Edits to an antibody Fv directed against a bacterial cupin

The target was a bacterial cupin, with the sequence: MFTKSNFRSYKSLLPGVKMRPLAFEEQSIMCEFELQKGSELPPHSHPYEQTGYLLSGRLNFRIDNEWVIAEPGDSWCIPSTIEHQVEVLEDAKVLEVFTPIRPDYLPDEKER

The starting Fv, numbered sequentially along each of its VH and VL chains, was: VH: QITLKESGPTLVKPTQTLTLTCTFSGFVQNLPGAADSWIRQPPGKALEWLASIDHDDEESYNPSLKSRLTVTKDTSKNQVVLTMTNMDPVDTATYYCAREVYGIIFYWGQGTLVTVSS VL: DIQMTQSPSSLSTSVGDRVTITCRASQDISNKLAWYQQKPGKAPKLLIYDATRLLSGVASRFSGSGSGTDFTFTISSLQPEDVATYFCQQRLKYPYTFGQGTKLEIK

Co-folded model of the target and the binder:
């Protein structure tokens, strides 16, 4: 599929963390995240491999037990079930791809 | 725009069954690690957690009230429903719905006062 | 069930003063404690989670400390808008349990 910019609305995961689905078919879903400075994604895990790219901003990642600063142009791949957390150091925009496809990130029927 | 809104009766007679609905808008539905909760507060008293239902439809209940509580979810309507049987005047409280993400209650509805009186 | 005991039950102090509220859990809850602010007629508002982590958009005068069974909530310099009731809550396991609250007033 092809998706124009701003075609879909953002949905909230938690305060200062919102996402919108961009493109998907059967195997994977690409999502755009908008992260507010000072927000955090607390420690969590999920049964999805997560590949990301930092478009803008600055993040402090913990993947398993290691902390790393992400800057624009940096990328990551978090294996399925591995605990991670994110501290948002500067307002950020992130592209992430999840495999297998996450049904919870699929758009509402009327936005498909 | 994010909203959580409780709806249902504000006056219930003793022995009746209370049914409250929470309607969610602007949230990712069925987010792994998320749960929707019902919590009440009697006037001037502490908050009391009642029940939660998670993204896998797993239900959890306060053991002291478990025989009286049922929580259900309708994802197509973005709704969570609490049913509480055999209401008593001591159950008079403000009832809140709330959203947990990764075990942390980030969002609360405005609450609805339910009075149990003859 | 995990009992949460909060102290004091009420506190009256002056603008600019340091405020300290304590919360004690009946068993070790690690850092699984949250602090809420509740104004009259309103829902609780999350201020701090996991004992020390300030929610985005919450003023920096609020802070939390502690681990295990003993926890402290601090307002470094009380402001008029901080008049509210404050609650602790454990999230280690269900049933989630809350402190009885501390009603904070300005003299």
């Amino acid at each position: 599929m092809f998706t124009k910019s701003n075609f879909r609305s953002y949905k909230s995961l938690l305060p200062g963390v919102k996402m919108r689905p961009l493109a998907f078919e059967e195997q994977s879903i690409m999502c755009e995240f908008e992260l507010q400075k000072g927000s955090e994604l607390p420690p969590h895990s999920h049964p999805y491999e997560q590949t990301g790219y930092l478009l803008s901003g600055r993040l402090n990642f913990r993947i398993d037990n290691e902390w790393v600063i992400a800057e624009p142009g940096d990328s990551w791949c978090i294996p399925s079930t591995i605990e991670h957390q994110v501290e948002v150091l500067e307002d950020a925009k992130v592209l992430e791809v999840f495999t297998p496809i996450r049904p919870d990130y699929l758009p509402d029927e009327k936005e498909r | 725009q994010i909203t959580l809104k409780e709806s249902g009766p504000t006056l219930v007679k003793p022995t009746q069954t209370l049914t409250l609905t929470c309607t969610f808008s602007g949230f990712v539905q069925n987010l792994p690690g998320a749960a929707d909760s019902w919590i009440r507060q009697p006037p001037g008293k502490a908050l009391e957690w009642l029940a939660s239902i998670d993204h896998d439809d797993e239900e959890s209940y306060n053991p002291s009230l478990k025989s009286r509580l049922t929580v259900t979810k309708d994802t197509s309507k973005n709704q969570v429903v609490l049913t509480m049987t055999n209401m008593d005047p001591v159950d008079t409280a403000t009832y809140y719905c709330a959203r947990e993400v990764y075990g942390i209650i980030f969002y609360w509805g405005q609450g609805t006062l339910v009075t149990v009186s003859s | 069930d995990i009992q949460m005991t909060q102290s004091p039950s009420s506190l009256s102090t002056s603008v600019g003063d340091r405020v300290t509220i304590t919360c004690r859990a009946s068993q070790d809850i690690s850092n699984k404690l949250a602090w809420y602010q509740q104004k009259p007629g309103k829902a609780p508002k999350l201020l701090i989670y996991d004992a020390t982590r300030l929610l985005s958009g919450v003023a920096s005068r609020f802070s939390g400390s502690g681990s295990g069974t003993d926890f402290t909530f601090t307002i470094s310099s009380l402001q008029p808008e901080d008049v509210a009731t404050y609650f602790c809550q454990q999230r280690l396991k269900y049933p989630y349990t809350f402190g009885q609250g501390t009603k904070l007033e300005i003299k």

All structures and binding effects described here were predicted by computation, and none was measured.

The first candidate carried VH L31K, at a CDR-H1 leucine that rested against target L13 and Y105. It was flagged as probably binding far more loosely than its parent, the starting design. No reliable bound arrangement emerged, so the lysine's contacts were unknown. Placing a charge against these largely nonpolar side chains would likely cost hydration with little in return.

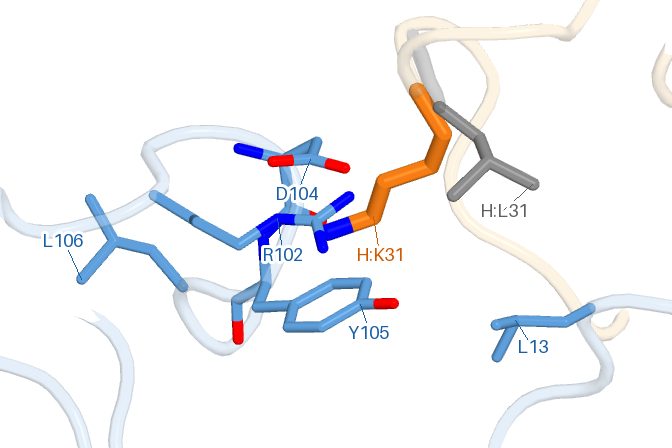
VH L31K overlaid on the parent's pose near target L13, D104 and Y105, with the old side chain in gray, the new one in orange and target residues in blue. Throughout, dashed lines are the polar contacts of just the one model drawn; the text goes by what most predictions agree on, which may be fewer bonds.

VH G26T/Y107R replaced a CDR-H1 glycine whose backbone hydrogen-bonded to that of target S12, and a CDR-H3 tyrosine that lay against target L14 and P15. Binding with the pair was predicted to worsen greatly, and the Fv could not be placed with confidence. Threonine may have restricted the backbone, or arginine may have suited the nonpolar patch poorly, but the effects could not be separated.

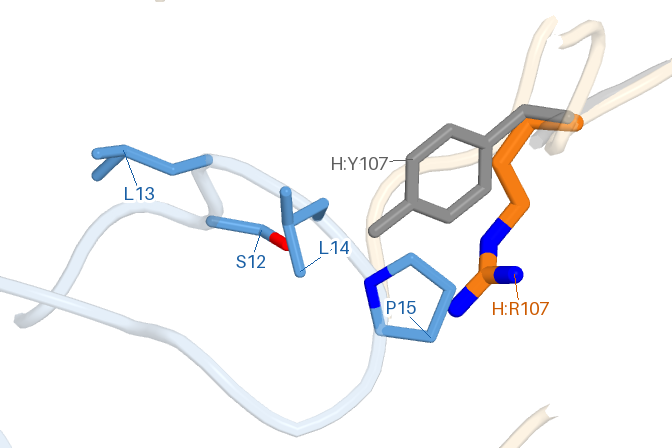
VH Y107R overlaid on the parent's pose beside target S12, L13, L14 and P15.

The next candidate combined VH G26P with VL Y49I, changing the same glycine and a framework tyrosine that hydrogen-bonded to target E40 and contacted both E40 and P42. Computed against the parent, the outcome was strongly negative for binding. The complex was too uncertain to interpret, although either edit could plausibly do harm: proline lacks a backbone NH, and isoleucine has no hydroxyl to offer E40.

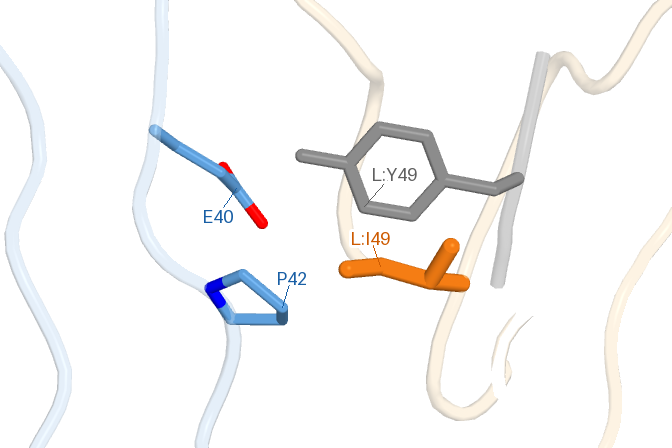
VL Y49I with target E40 and P42.

VH I104V/Y107L reduced the size of CDR-H3 side chains that touched target P42 and target L14 and P15, respectively. Predicted affinity turned out far lower than the parent's, with no dependable binding geometry. Both replacements were hydrophobic, which suggested that size or shape also mattered at one or both positions.

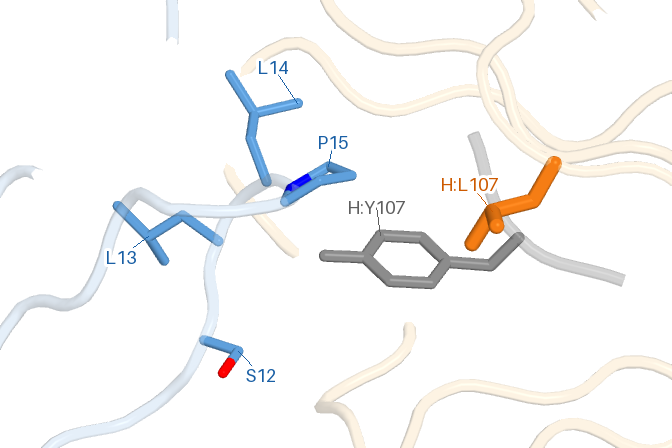
VH Y107L beside the target segment from S12 to P15.

VH Y102Q exchanged a CDR-H3 tyrosine that sat against target L14, P42 and H44 for glutamine. Against the target, this variant was predicted to perform far worse than the parent. Its position on the cupin was unresolved, but a flexible polar amide was probably a poor substitute for a broad ring spanning those residues.

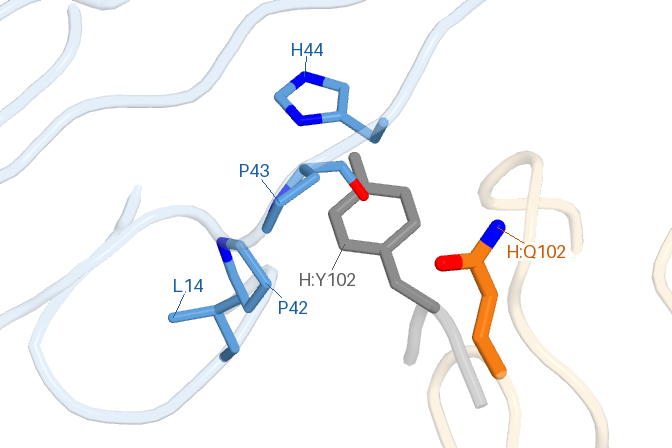
VH Y102Q overlaid on the parent's pose near target L14, P42, P43 and H44.

VH Y107I changed only the tyrosine covering target L14 and P15. The candidate was flagged as probably much looser than the parent, and it yielded no trustworthy complex. Aromatic faces often stack well on proline rings, an interaction that a branched aliphatic side chain may have been unable to reproduce.

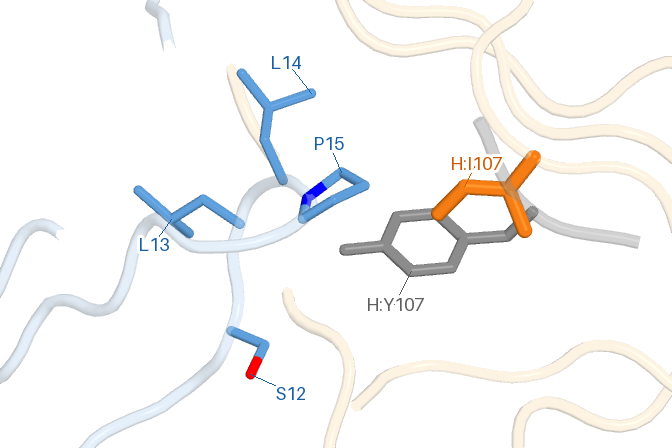
VH Y107I with target S12, L13, L14 and P15.

VH Y102E put a carboxylate in place of the ring that contacted target L14, P42 and H44. Modelled binding worsened sharply, and the starting design remained the parent. With no settled pose to inspect, the likely explanation was lost ring packing, perhaps compounded by the cost of bringing a charge close to leucine and proline.

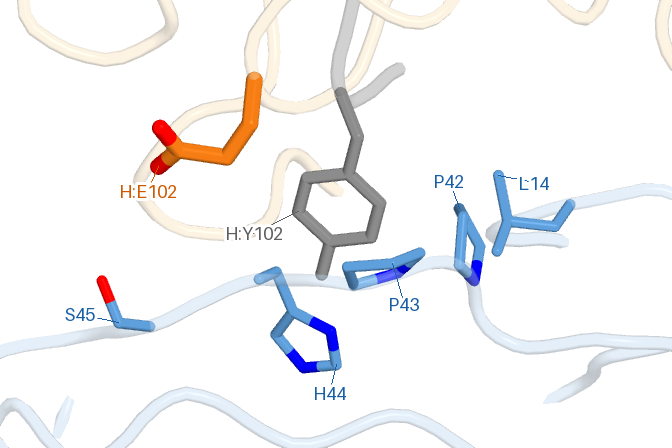
VH Y102E near target L14 and the segment from P42 to S45.

VH P32E replaced a CDR-H1 proline that leaned on target D104. The computed outcome was strongly positive for binding, and this candidate became the parent. The glutamate reached target H46 and Y48 and formed a backbone hydrogen bond to D104. Meanwhile, VH G26 and V28 lost their backbone bonds to target S12, and VH V28 lost contact with target M19. A longer side chain and a backbone freed from the proline ring probably allowed a better fit that outweighed those losses.

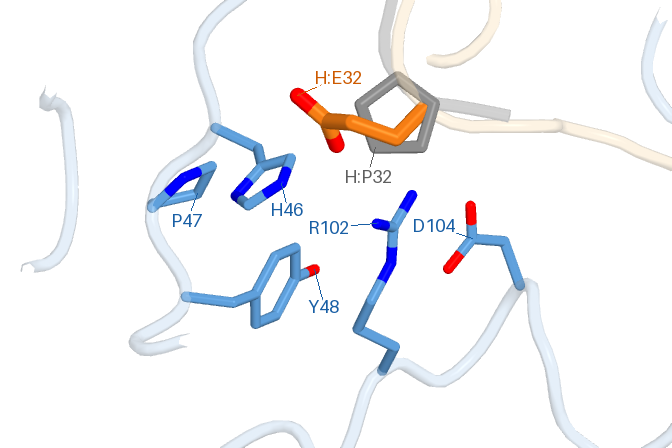
VH P32E among target H46, P47, Y48, R102 and D104.

On this new parent, VH F106M was paired with VL Y49V. The CDR-H3 phenylalanine had touched target L14, P15 and P42, while the tyrosine had hydrogen-bonded to target E40 and lain against E40 and P42. Affinity following these edits was predicted to be far lower, and no bound orientation could be assigned reliably. Loss of either aromatic surface, or of the bond to E40, could have been responsible.

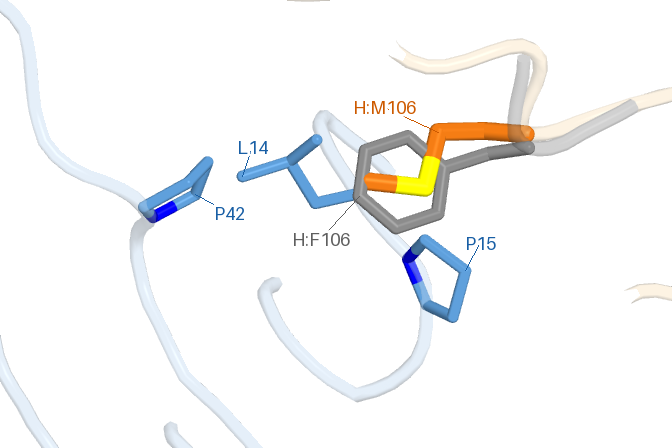
VH F106M with target L14, P15 and P42.

VH Y102N introduced a short amide where the parent's tyrosine met target L14 and H44. The variant was expected to perform much worse than the parent. Its contacts could not be established, but the result agreed with those for glutamine and glutamate, suggesting that polar groups could not stand in for the ring.

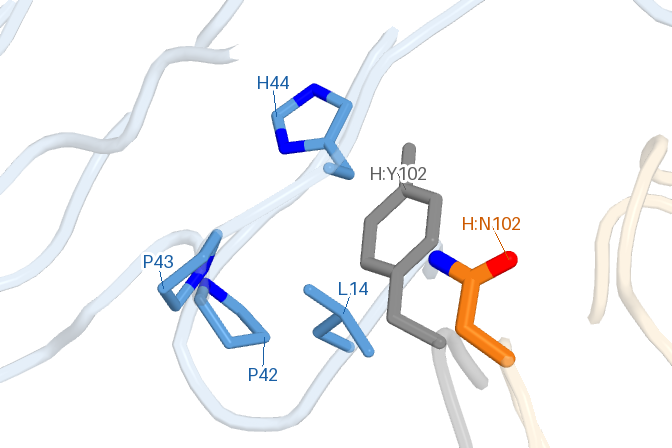
VH Y102N beside target L14, P42, P43 and H44.

Another candidate joined VH L31G, which removed the side chain touching target L13 and Y105, with VL R91Y, at a CDR-L3 position that had no persistent target contact. It was flagged as probably far looser than the parent. The glycine only grazed target L13, D104 and Y105, and the new tyrosine found no stable partner on the cupin. Contacts from VH V28, E32 and Y102 to target D104, Y48 and L14, respectively, disappeared. The backbone bonds to target S12 and the contact with M19 returned, apparently without compensating.

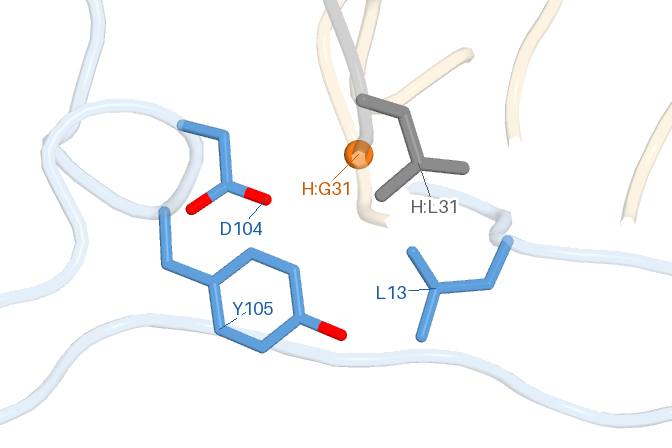
VH L31G, from the paired candidate, with target L13, D104 and Y105.

VH L31G was then made alone, again taking the leucine away from target L13 and Y105. Predicted binding worsened greatly, so the VL edit was not needed for a large loss. The glycine merely brushed target D104, and the same contacts of VH V28, E32 and Y102 vanished, although VH G26 regained its bond to target S12. The leucine probably helped to position other interface residues as well as supplying its own packing.

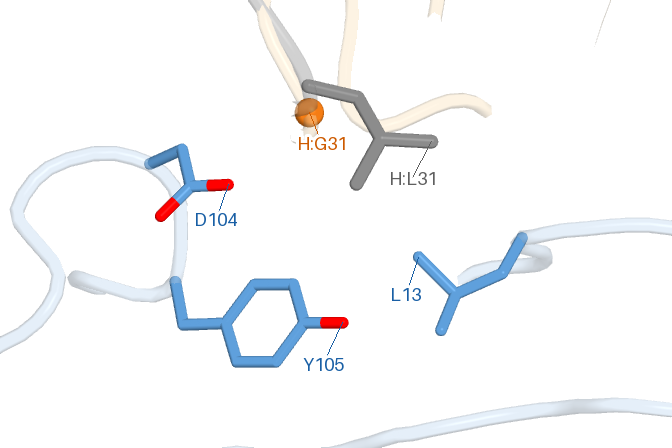
VH L31G alone, with target L13, D104 and Y105.

VH F106Y/VL R53K altered the phenylalanine lying on target L14, P15 and P42, and a CDR-L2 arginine that rested on target E40 and formed salt bridges with E40 and E87. Computed against the parent, the outcome was positive for binding, and both edits were carried forward. The tyrosine retained L14 and P15, while the lysine kept the packing and salt bridge at E40 only. VH L31 also lost target Y105, and VL Y49 lost target P42. These contacts did not explain the gain, and neither edit could be credited separately.

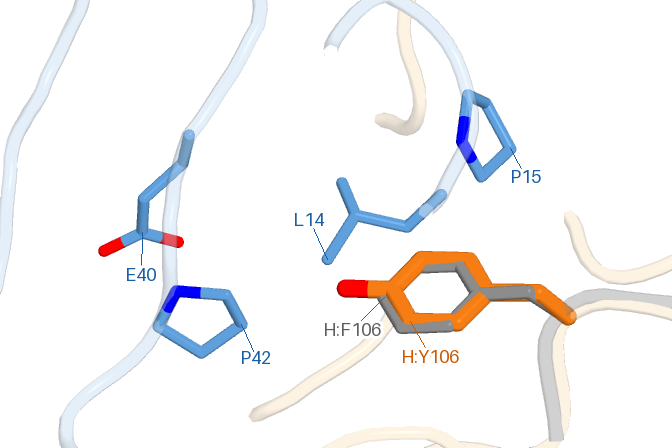
VH F106Y near target L14, P15, E40 and P42.

VH E32P restored proline in place of the glutamate, which by then contacted target H46, Y48 and R102 and made a backbone hydrogen bond to D104. Predicted affinity turned out much lower than the parent's. The proline touched only D104, although the backbone bonds to target S12 re-formed and VH V28 gained contact with target Y105. The reversal supported the inference that the glutamate's interactions were worth more than the pairing at S12.

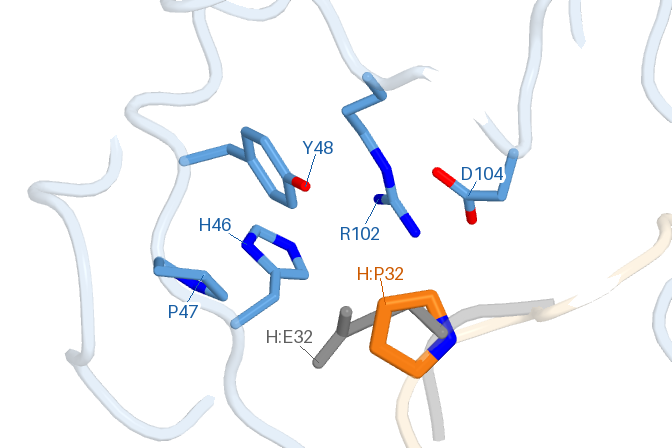
VH E32P among target H46, P47, Y48, R102 and D104.

VH I104V trimmed a single carbon from the isoleucine that met target P42. Against the target, the variant was predicted to perform worse than the parent. Valine made no lasting contact with the cupin, and VH Y102 lost target L14, though VH Y107 gained a hydrogen bond to target S12. The extra length of isoleucine seemed necessary to reach P42.

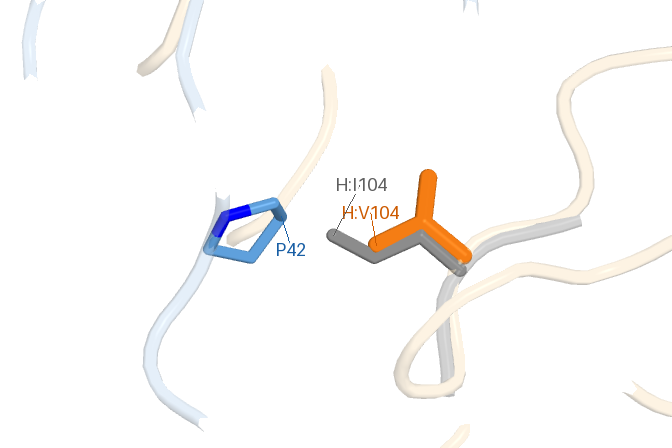
VH I104V with target P42.

VL S56V changed a CDR-L2 serine that only skimmed target K37, G38 and S39. The candidate was flagged as probably tighter than the parent and took its place. Valine settled against target P15, Q36, G38 and S39, while VH E32 lost its contact with target Y48. The branched nonpolar side chain likely filled space beside P15 that serine had left open.

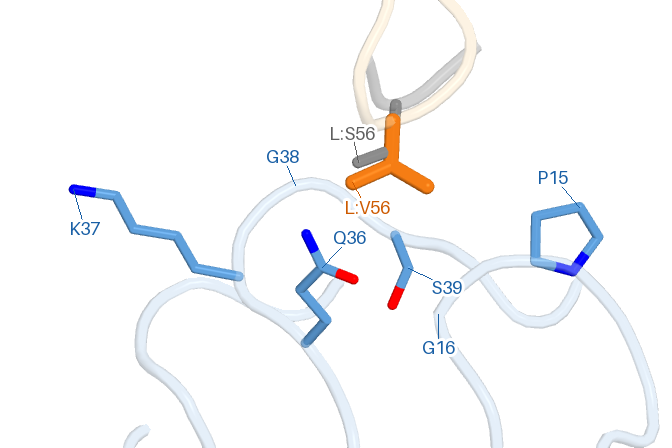
VL S56V near target P15, G16 and the segment from Q36 to S39.

VH Y102S substituted a small polar side chain for the tyrosine, which in this parent contacted target L14, P42 and H44. Binding with the serine was computed to worsen substantially. It made only glancing contact with target P42, P43 and H44, and VH E32 came close to the similarly charged target D104. Lost ring packing was the likeliest cause, with repulsion possibly adding to it.

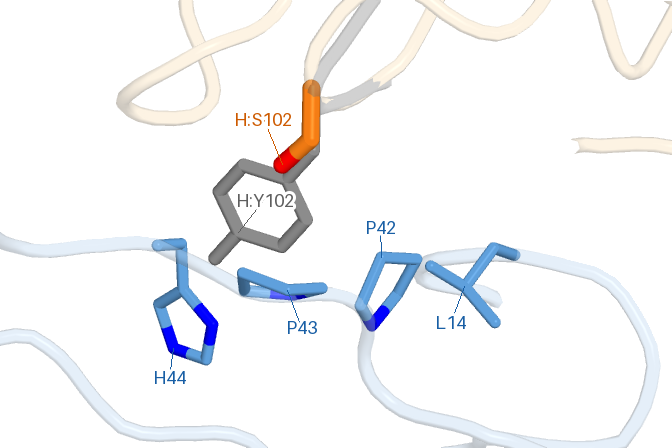
VH Y102S beside target L14, P42, P43 and H44.

VH Y102F removed just the hydroxyl from the ring lying against target L14, P42 and H44. The computed outcome was essentially flat for binding, and the parent was retained. Phenylalanine touched the same target residues. Together with the other replacements at this position, this suggested that the aromatic ring did the work and the hydroxyl added little.

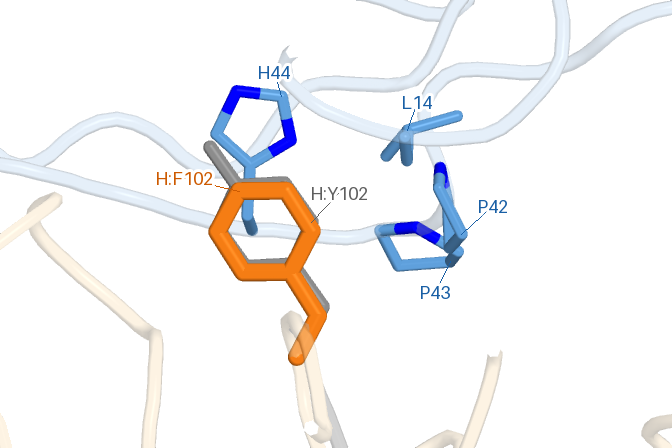
VH Y102F beside target L14, P42, P43 and H44.

The best design overall carried VH P32E/F106Y and VL R53K/S56V. It was predicted to bind far better than the starting Fv, and its interface was modelled with confidence.

Its sequence was: VH: QITLKESGPTLVKPTQTLTLTCTFSGFVQNLEGAADSWIRQPPGKALEWLASIDHDDEESYNPSLKSRLTVTKDTSKNQVVLTMTNMDPVDTATYYCAREVYGIIYYWGQGTLVTVSS VL: DIQMTQSPSSLSTSVGDRVTITCRASQDISNKLAWYQQKPGKAPKLLIYDATKLLVGVASRFSGSGSGTDFTFTISSLQPEDVATYFCQQRLKYPYTFGQGTKLEIK

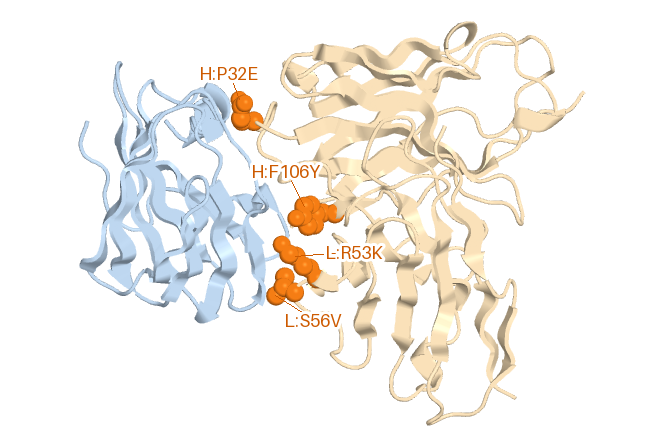
The whole final complex, with the target in pale blue, the Fv in pale orange and side chains that differ from the start as orange spheres.

Taken together, the predictions favored aromatic and hydrophobic cover over target L14, P15 and P42. This meant tyrosine or phenylalanine at VH 102, tyrosine at VH 107 and the reach of isoleucine at VH 104, with VL V56 extending the contact from target P15 to Q36, G38 and S39. VH Y106 lay on the same patch, and VL Y49 and K53 offered target E40 a hydrogen bond and a positive charge, although these positions were changed only in pairs. In CDR-H1, the predictions favored leucine at VH 31 against target L13, and glutamate over proline at VH 32 beside target H46 and D104. VH I2, V28 and V101 and VL L55 also contacted the target but were never varied.

The predictions disfavored nonaromatic polar residues at VH 102, loss of the ring at VH 107, shortening of VH 104, and lysine or glycine at VH 31. Edits at VH 26 and VL 49 occurred only in pairs with much weaker predicted binding, so their individual costs remained uncertain. The backbone bonds to target S12 and the salt bridge to target E87 appeared dispensable, since the best design had neither.